Client: The target is a DUF2922 domain-containing protein from Lactobacillales: MRVLCLIEKVEGNQITLYNPETQNNITLSVPDDEIDIYESALKEAEDESLFVDGFNEPAFALVYYDTETENISFEGE

The starting nanobody, numbered sequentially along its chain, is: QLQLVESGGGLVQAGGSMRLSCAASRNINTYSVGWHRQAPGKQRELVAKIFARVAKYADSVKGRFTISRDNTKNTVYLQMNSLKVEDTAVYYCAAYDYPAGEEYWGQGTQVTVSS

Structure prediction before any mutation:
Amino acid sequence: MRVLCLIEKVEGNQITLYNPETQNNITLSVPDDEIDIYESALKEAEDESLFVDGFNEPAFALVYYDTETENISFEGE
Amino acid sequence: QLQLVESGGGLVQAGGSMRLSCAASRNINTYSVGWHRQAPGKQRELVAKIFARVAKYADSVKGRFTISRDNTKNTVYLQMNSLKVEDTAVYYCAAYDYPAGEEYWGQGTQVTVSS
């Protein structure tokens, strides 16, 4: 099952997700070559100068988390 | 189908406060929820939105408005303080399901700020 989670923190090669379904945090290790992608997503979401008039635009750092495989992805498949 | 019902609007003096509520017909924990407003002769604008525990605000309301949620009641609130005549508008609650690409809108509630 895949759940849309919020990226809350990136430290070294670990990311902290918040799962809104369970209301719990999950800490995962990610490959070193993916760290920049997650850091960029978090920084863009925290940049208040990019607030846009678009309710349906993702202004949050979001990833899909697969509860069975523990894989994460930016796409919903 | 998700249904959203706004309440709490009305007439208030400038400088006053008002709290709007958006009650959902089912669990919305995984939705992005936002408040929009439309003043006469103007385009509808996003005022605030919340996903999980992160909230974002339009510059025009920062420091004055607070969006919050109570997941046990399937309800999202907009606390509006230090109200100005310019805040007069119909306020709409909307929810967005990112996985499905679906959005849902309430019918709106009128807020009128008198000088």
């Amino acid at each position: 099952m895949r759940v849309l989670c919020l990226i809350e923190k990136v430290e070294g090669n670990q990311i902290t997700l918040y799962n809104p379904e369970t209301q719990n945090n999950i800490t995962l290790s990610v490959p070193d070559d993916e760290i920049d992608i997650y850091e960029s997503a978090l920084k863009e979401a925290e940049d208040e100068s990019l607030f846009v008039d678009g309710f349906n635009e993702p202004a949050f750092a979001l990833v899909y988390y697969d509860t069975e495989t523990e894989n994460i992805s930016f796409e919903g498949e | 189908q998700l249904q959203l019902v706004e309440s709490g609007g009305g007439l208030v003096q400038a400088g006053g406060s008002m709290r709007l509520s958006c009650a959902a017909s089912r669990n919305i924990n995984t939705y992005s929820v936002g408040w929009h407003r439309q003043a006469p002769g103007k385009q509808r604008e996003l005022v605030a939105k919340i996903f999980a525990r992160v909230a974002k605000y339009a510059d025009s309301v920062k420091g004055r408005f607070t969006i919050s949620r109570d997941n046990t009641k399937n309800t999202v609130y907009l606390q509006m303080n230090s109200l100005k005549v310019e805040d007069t508008a119909v306020y709409y609650c909307a929810a967005y399901d990112y996985p499905a690409g679906e959005e849902y809108w309430g019918q709106g509630t009128q807020v009128t700020v008198s000088s």

None of these binders has been made or tested, so all structures and binding effects are predictions.

How would you rate A52V with R53F in the binder: helpful, harmful or neutral?

Consultant: The pair is predicted to hurt. Both original residues touch target Tyr18, and binder Arg53 also forms a salt bridge with target Glu8 and a hydrogen bond with target Asn25. Phenylalanine can make neither polar link, but the mutant cannot be placed reliably on the target, and neither change can be blamed alone. The starting design remains the template, the best design so far, on which each mutant is built.

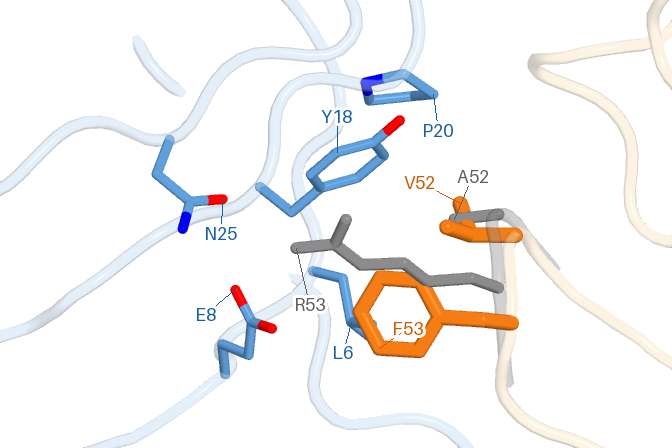
Binder changes R53F and A52V near target Glu8, Tyr18 and Asn25, with old side chains gray, new ones orange and target residues blue. Dashes in these pictures mark polar contacts in a single prediction; only those that persist from model to model count as bonds in the text.

Client: Would A52E with Y57L disrupt binding?

Consultant: Yes, predicted binding weakens, so the template stays. Binder Glu52 keeps alanine's contact with target Tyr18 and reaches Pro20. Binder Leu57 makes backbone hydrogen bonds with target Glu48 and Leu50, where tyrosine only grazed target Phe51. However, the binder shifts: its Phe51 leaves target Leu6, and its Arg53 leaves target Tyr18 and Asn25. Those losses may outweigh the gains.

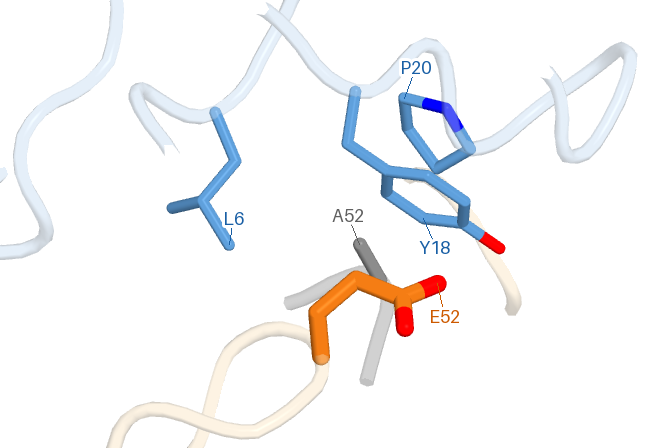
A52E beside target Leu6, Tyr18 and Pro20.

Client: Is K56V predicted to strengthen or weaken binding?

Consultant: It is predicted to weaken it, and is dropped. Binder Lys56 hydrogen-bonds to the backbone of target Ala45 and Ala59 and rests against target Phe51, Ala59 and Phe60. Valine touches only Ala59, and binder Tyr96 and Tyr98 lose contacts too. The site probably suits a long side chain with a hydrogen-bonding tip.

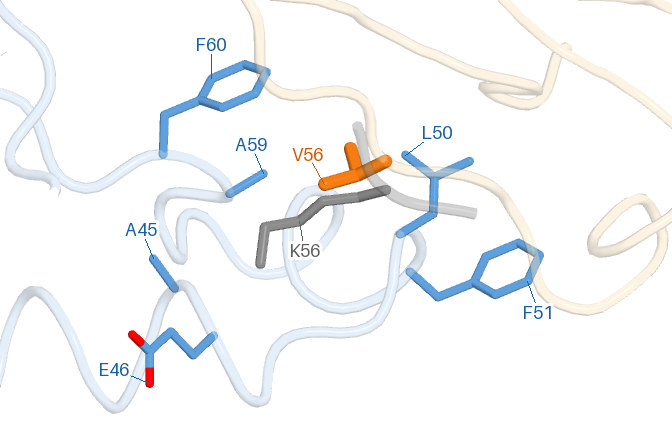
K56V among target Ala45, Phe51, Ala59 and Phe60.

Client: Does E103Q help, hurt or make no difference?

Consultant: It is predicted to be neutral, and the template keeps Glu103. The uncharged glutamine settles against target Phe55, which glutamate only brushes. That gain may be offset as binder Lys49 loses its hydrogen bond to the target Glu57 backbone and binder Tyr98 leaves target Pro58.

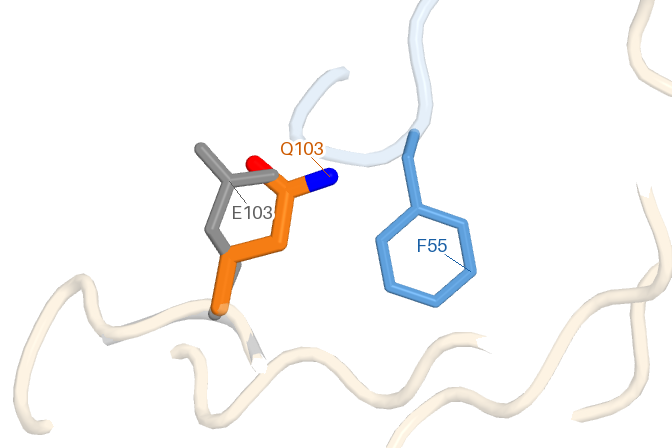
E103Q next to target Phe55.

Client: Would V33T with Y96N disrupt binding?

Consultant: Yes, predicted binding is far worse, and neither is kept. Binder Val33 hardly reaches target Phe55, whereas binder Tyr96 lies against target Phe55 and Asn56. Losing the tyrosine ring is a plausible cause, but the changes come together, and the mutant has no trustworthy bound structure to inspect.

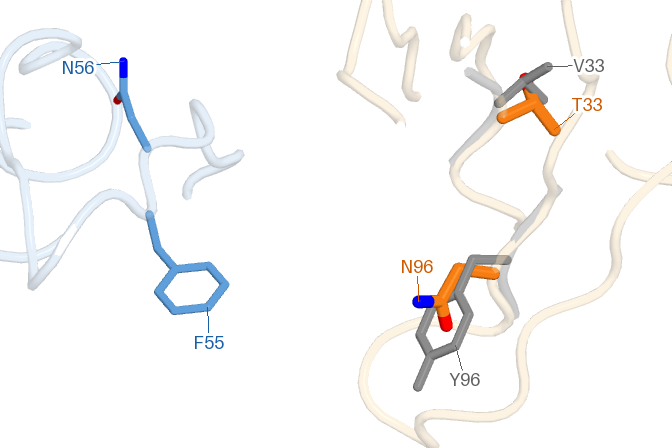
Y96N and V33T with target Phe55 and Asn56.

Client: Should I50M with R53W strengthen or weaken binding?

Consultant: The pair is predicted to strengthen it, and both enter the template. Binder Trp53 gives up arginine's salt bridge and hydrogen bond, laying its broad ring against target Leu6, Glu8 and Tyr18. Binder position 50 only skims target Phe60, before and after. Binder Phe51 gains target Pro20 and binder Pro99 gains target Leu4, although binder Tyr98 loses target Pro58. Better nonpolar packing may explain the gain, but neither change can take sole credit.

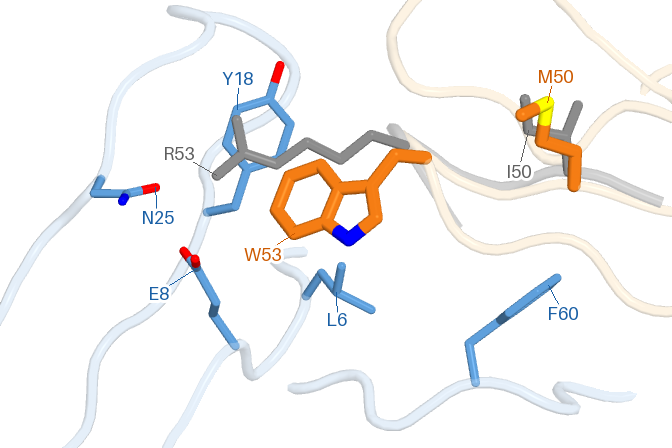
R53W and I50M with target Leu6, Glu8, Tyr18 and Phe60.

Client: How does K49G with Y57D rate: helpful, harmful or neutral?

Consultant: Very harmful in the predictions, so the template stands. Binder Lys49 hydrogen-bonds to the backbone of target Gly54 and Glu57 and leans on target Phe60, while binder Tyr57 just grazes target Leu50. Glycine removes the lysine side chain, and aspartate adds negative charge against an acidic target. Either could matter, as the mutant's placement is too uncertain to tell.

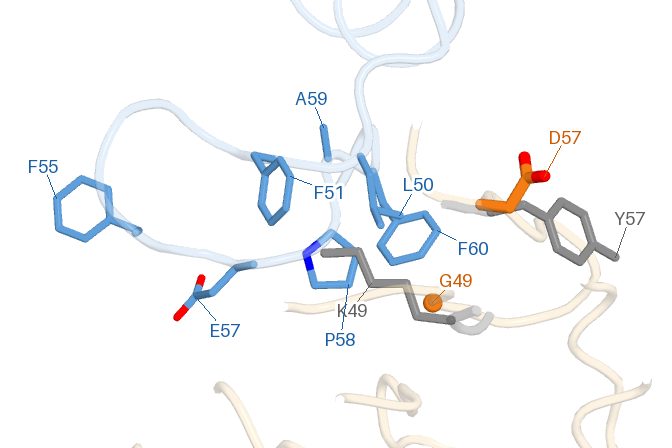
K49G and Y57D near target Leu50, Glu57 and Phe60.

Client: Would Y98W disrupt binding?

Consultant: Yes, binding is expected to weaken, so binder Tyr98 stays. Tyrosine touches target Leu4, Asn56 and Leu62. Tryptophan keeps these and adds target Phe55, Glu57 and Phe60. The contacts don't explain the decline, but they show that touching more of the target need not improve a design.

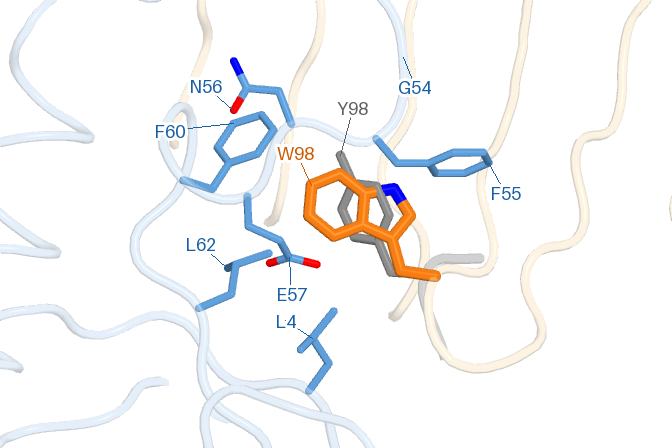
Y98W among target Leu4, Phe55, Asn56, Phe60 and Leu62.

Client: Is T30S with S32A predicted to strengthen or weaken binding?

Consultant: It is predicted to strengthen it, and this mutant becomes the template. Binder Ser30 keeps threonine's contact with target Glu21 but loses Pro20. Binder position 32 remains at the fringe of target Phe55 and Phe60. Both side chains get smaller, which might help their loop settle, though the contacts offer no clear reason.

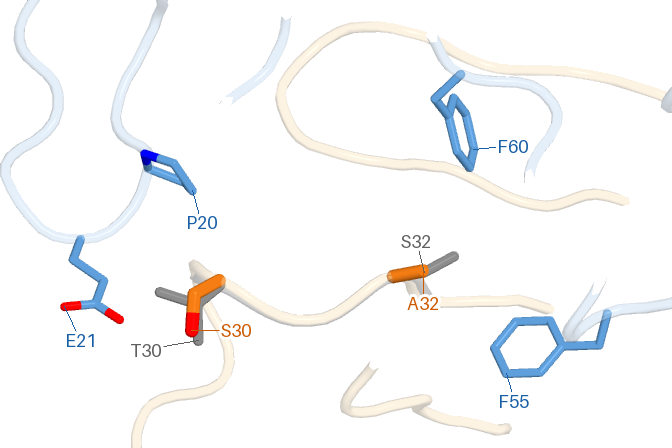
T30S and S32A with target Pro20, Glu21, Phe55 and Phe60.

Client: Does the reversal W53R help, hurt or make no difference?

Consultant: It is computed to be about neutral, and the template keeps Trp53. Arginine recovers the salt bridge to target Glu8 and the hydrogen bond to Asn25, keeps Tyr18 and loses Leu6. Polar links and ring packing seem to trade evenly here, which cautions against crediting the earlier gain to tryptophan alone.

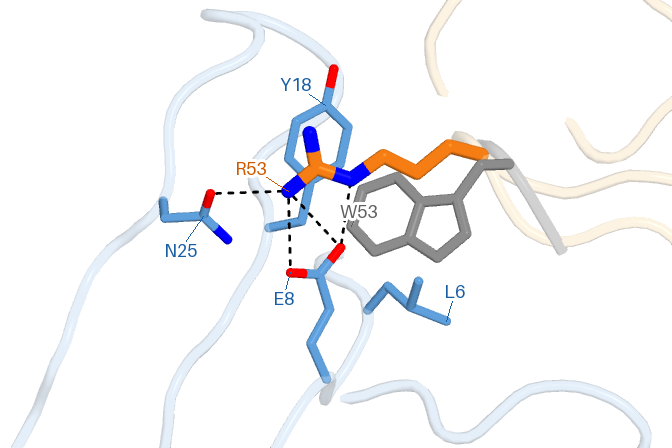
W53R beside target Leu6, Glu8, Tyr18 and Asn25.

Client: Would A95R disrupt binding?

Consultant: Yes, modelled binding is weaker, and the change is left out. Binder Ala95 lightly touches target Phe55, while arginine finds no lasting partner. Binder Lys49 and Lys56 actually gain contacts, so the cause is unclear. An added positive charge is not automatically useful against an acidic target.

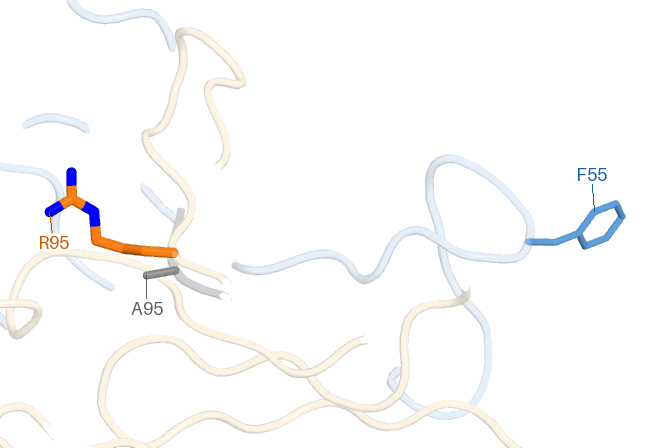
A95R near target Phe55.

Client: Should G34E strengthen or weaken binding?

Consultant: It is predicted to strengthen it, and joins the template. Binder Gly34 scarcely meets target Phe55, and glutamate has no stable target contact. However, binder Lys56 gains contact with target Glu48 and Ser49 and a hydrogen bond to the target Ala59 backbone, while binder Pro99 loosens from target Tyr64. The benefit looks indirect, perhaps through better seating of Lys56.

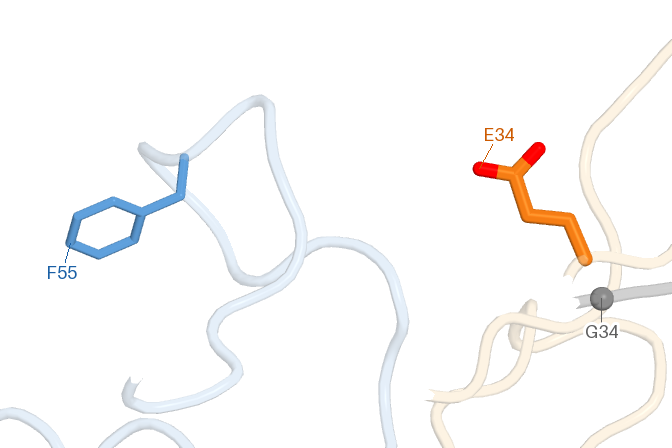
G34E near target Phe55.

Client: How would you rate K56Y with P99E?

Consultant: The pair is predicted to hurt badly, and is discarded. Binder Tyr56 keeps lysine's hydrogen bonds to the backbone of target Ala45 and Ala59, but loses the one to Asp47 and the packing along target Glu48, Ser49 and Leu50. Binder Tyr57 also loses its backbone pairing with that loop. Binder position 99 stays peripheral, near target Tyr64. New salt bridges from binder Lys49 and Lys62 apparently cannot make up for the loosened loop, though the two changes' effects cannot be separated.

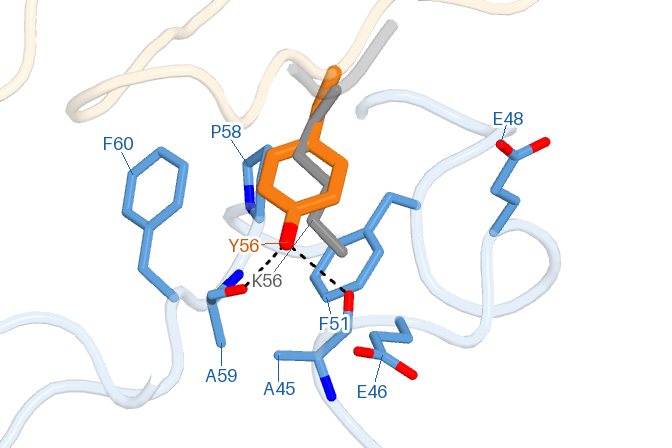
K56Y among target Ala45, Glu48, Pro58, Ala59 and Phe60.

Client: Would W53R disrupt binding now that the template carries Glu34?

Consultant: Yes, this time predicted binding falls, so Trp53 stays. Arginine again exchanges contact with target Leu6 for polar links to Glu8 and Asn25. Now, though, binder Ser30 leaves target Glu21, and binder Lys56 and Lys62 lose their packing against target Ser49. The same local exchange seems to have a different cost depending on the rest of the binder.

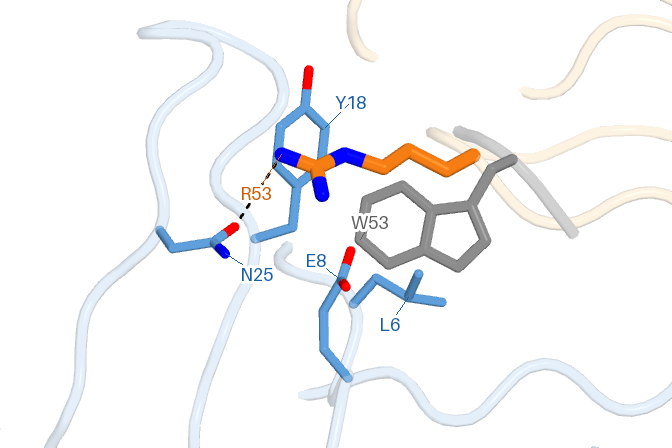
W53R with target Leu6, Glu8, Tyr18 and Asn25.

Client: Is A55Y predicted to strengthen or weaken binding?

Consultant: It is predicted to weaken it greatly, leaving the template unchanged. Binder Ala55 makes only glancing contact with target Glu48, and the mutant has no dependable bound arrangement. A bulky ring might distort the turn between binder Val54 and Lys56, both of which engage the target, but that is conjecture.

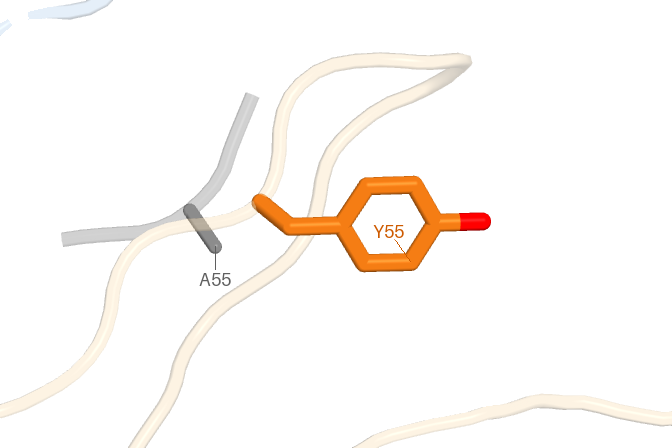
A55Y, with no target residue close enough to be drawn.

Client: Does Y31D with W53R help, hurt or make no difference?

Consultant: It is expected to hurt, and neither is adopted. Binder position 31 has no persistent target contact with either side chain. Binder Arg53 again gives up target Leu6 for polar links to Glu8 and Asn25, and binder Ser30 loses target Glu21. Since W53R alone is unfavorable on this template, it may account for the result without Y31D.

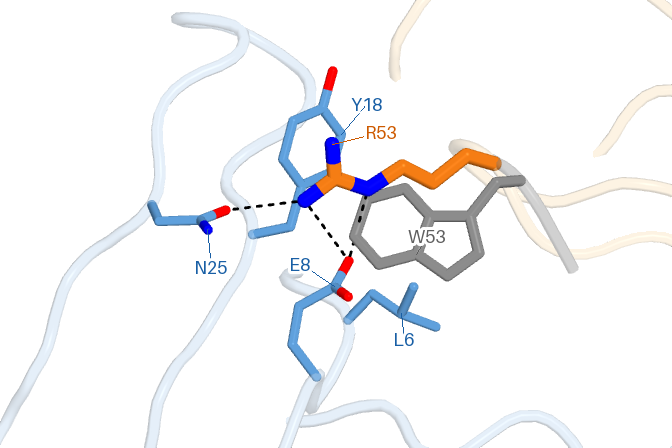
W53R alongside target Leu6, Glu8, Tyr18 and Asn25.

Client: Would V54F with Y98H disrupt binding?

Consultant: Yes, predicted binding drops sharply, so the template holds. Binder Phe54 keeps valine's contacts with target Leu6 and Phe60 and extends to Leu42, Ala45 and Glu46. Binder His98 touches target Leu4 and Leu62, as tyrosine does. Meanwhile binder Trp53, Lys56 and Lys62 lose packing against target Leu6, Glu48 and Ser49, respectively. Phenylalanine may displace its neighbors, or the more polar histidine may suit the leucines poorly.

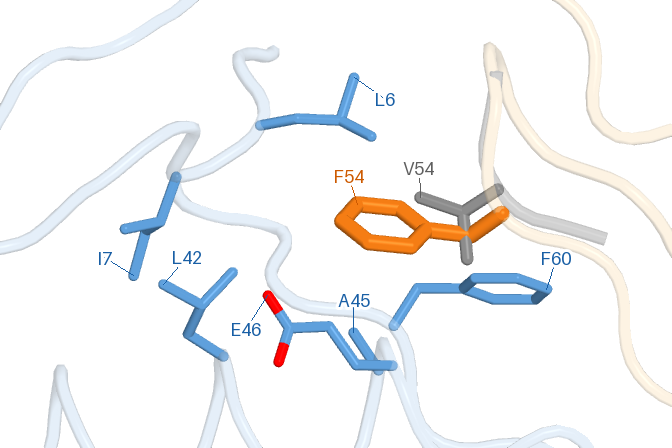
V54F among target Leu6, Leu42, Ala45, Glu46 and Phe60.

Client: Which design is best overall?

Consultant: The template carrying T30S, S32A, G34E, I50M and R53W. It is predicted to bind far better than the starting design, and its interface is modelled with confidence. Its sequence is: QLQLVESGGGLVQAGGSMRLSCAASRNINSYAVEWHRQAPGKQRELVAKMFAWVAKYADSVKGRFTISRDNTKNTVYLQMNSLKVEDTAVYYCAAYDYPAGEEYWGQGTQVTVSS

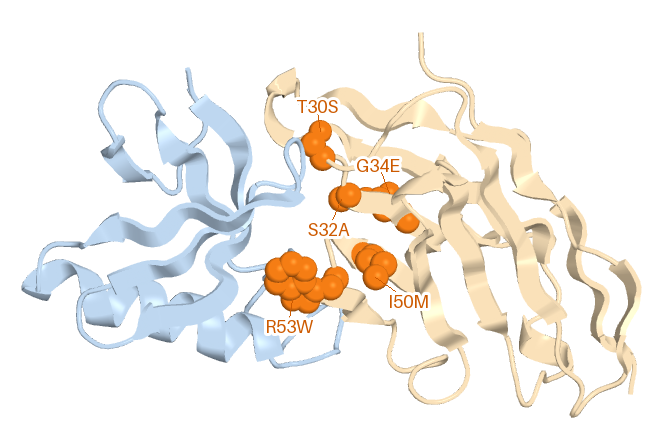
The whole final complex, with the target pale blue, the binder pale orange and side chains that differ from the start as orange spheres.

Client: What does this target want from a binder?

Consultant: The predictions favor an interface carried mainly by CDR2, with nonpolar side chains covering the target's leucines and aromatic rings. Binder Phe51 lies against target Leu4, Leu6, Pro20, Phe60 and Leu62. Around it, small binder Ala52 meets target Tyr18, compact binder Val54 meets target Leu6 and Phe60, and binder Tyr98, from CDR3, covers target Leu4 and Leu62. At binder position 53, tryptophan is preferred once Glu34 is present, though arginine does about as well without it.

They also favor a hold on the target's backbone. Binder Lys56 supplies the reach and the hydrogen-bond donor for target Ala45, Asp47 and Ala59, while the backbone of binder Tyr57 pairs with target Glu48 and Leu50. Binder Lys49 adds contact with target Phe60, and binder Lys62 with target Ser49. Binder Ser30, Ala32, Glu34 and Met50 are worth keeping despite little direct contact, though only Glu34 shows a benefit by itself.

In the binder, the predictions argue against shortening Lys56 or adding bulk at Ala55, Ala95 or Tyr98. With less certainty, because the changes come in pairs, they also discourage enlarging Ala52 or Val54 and stripping down Lys49 or Tyr96. New contacts appear to be worth little when they loosen the existing hold on target Leu6 and the loop around target Glu48.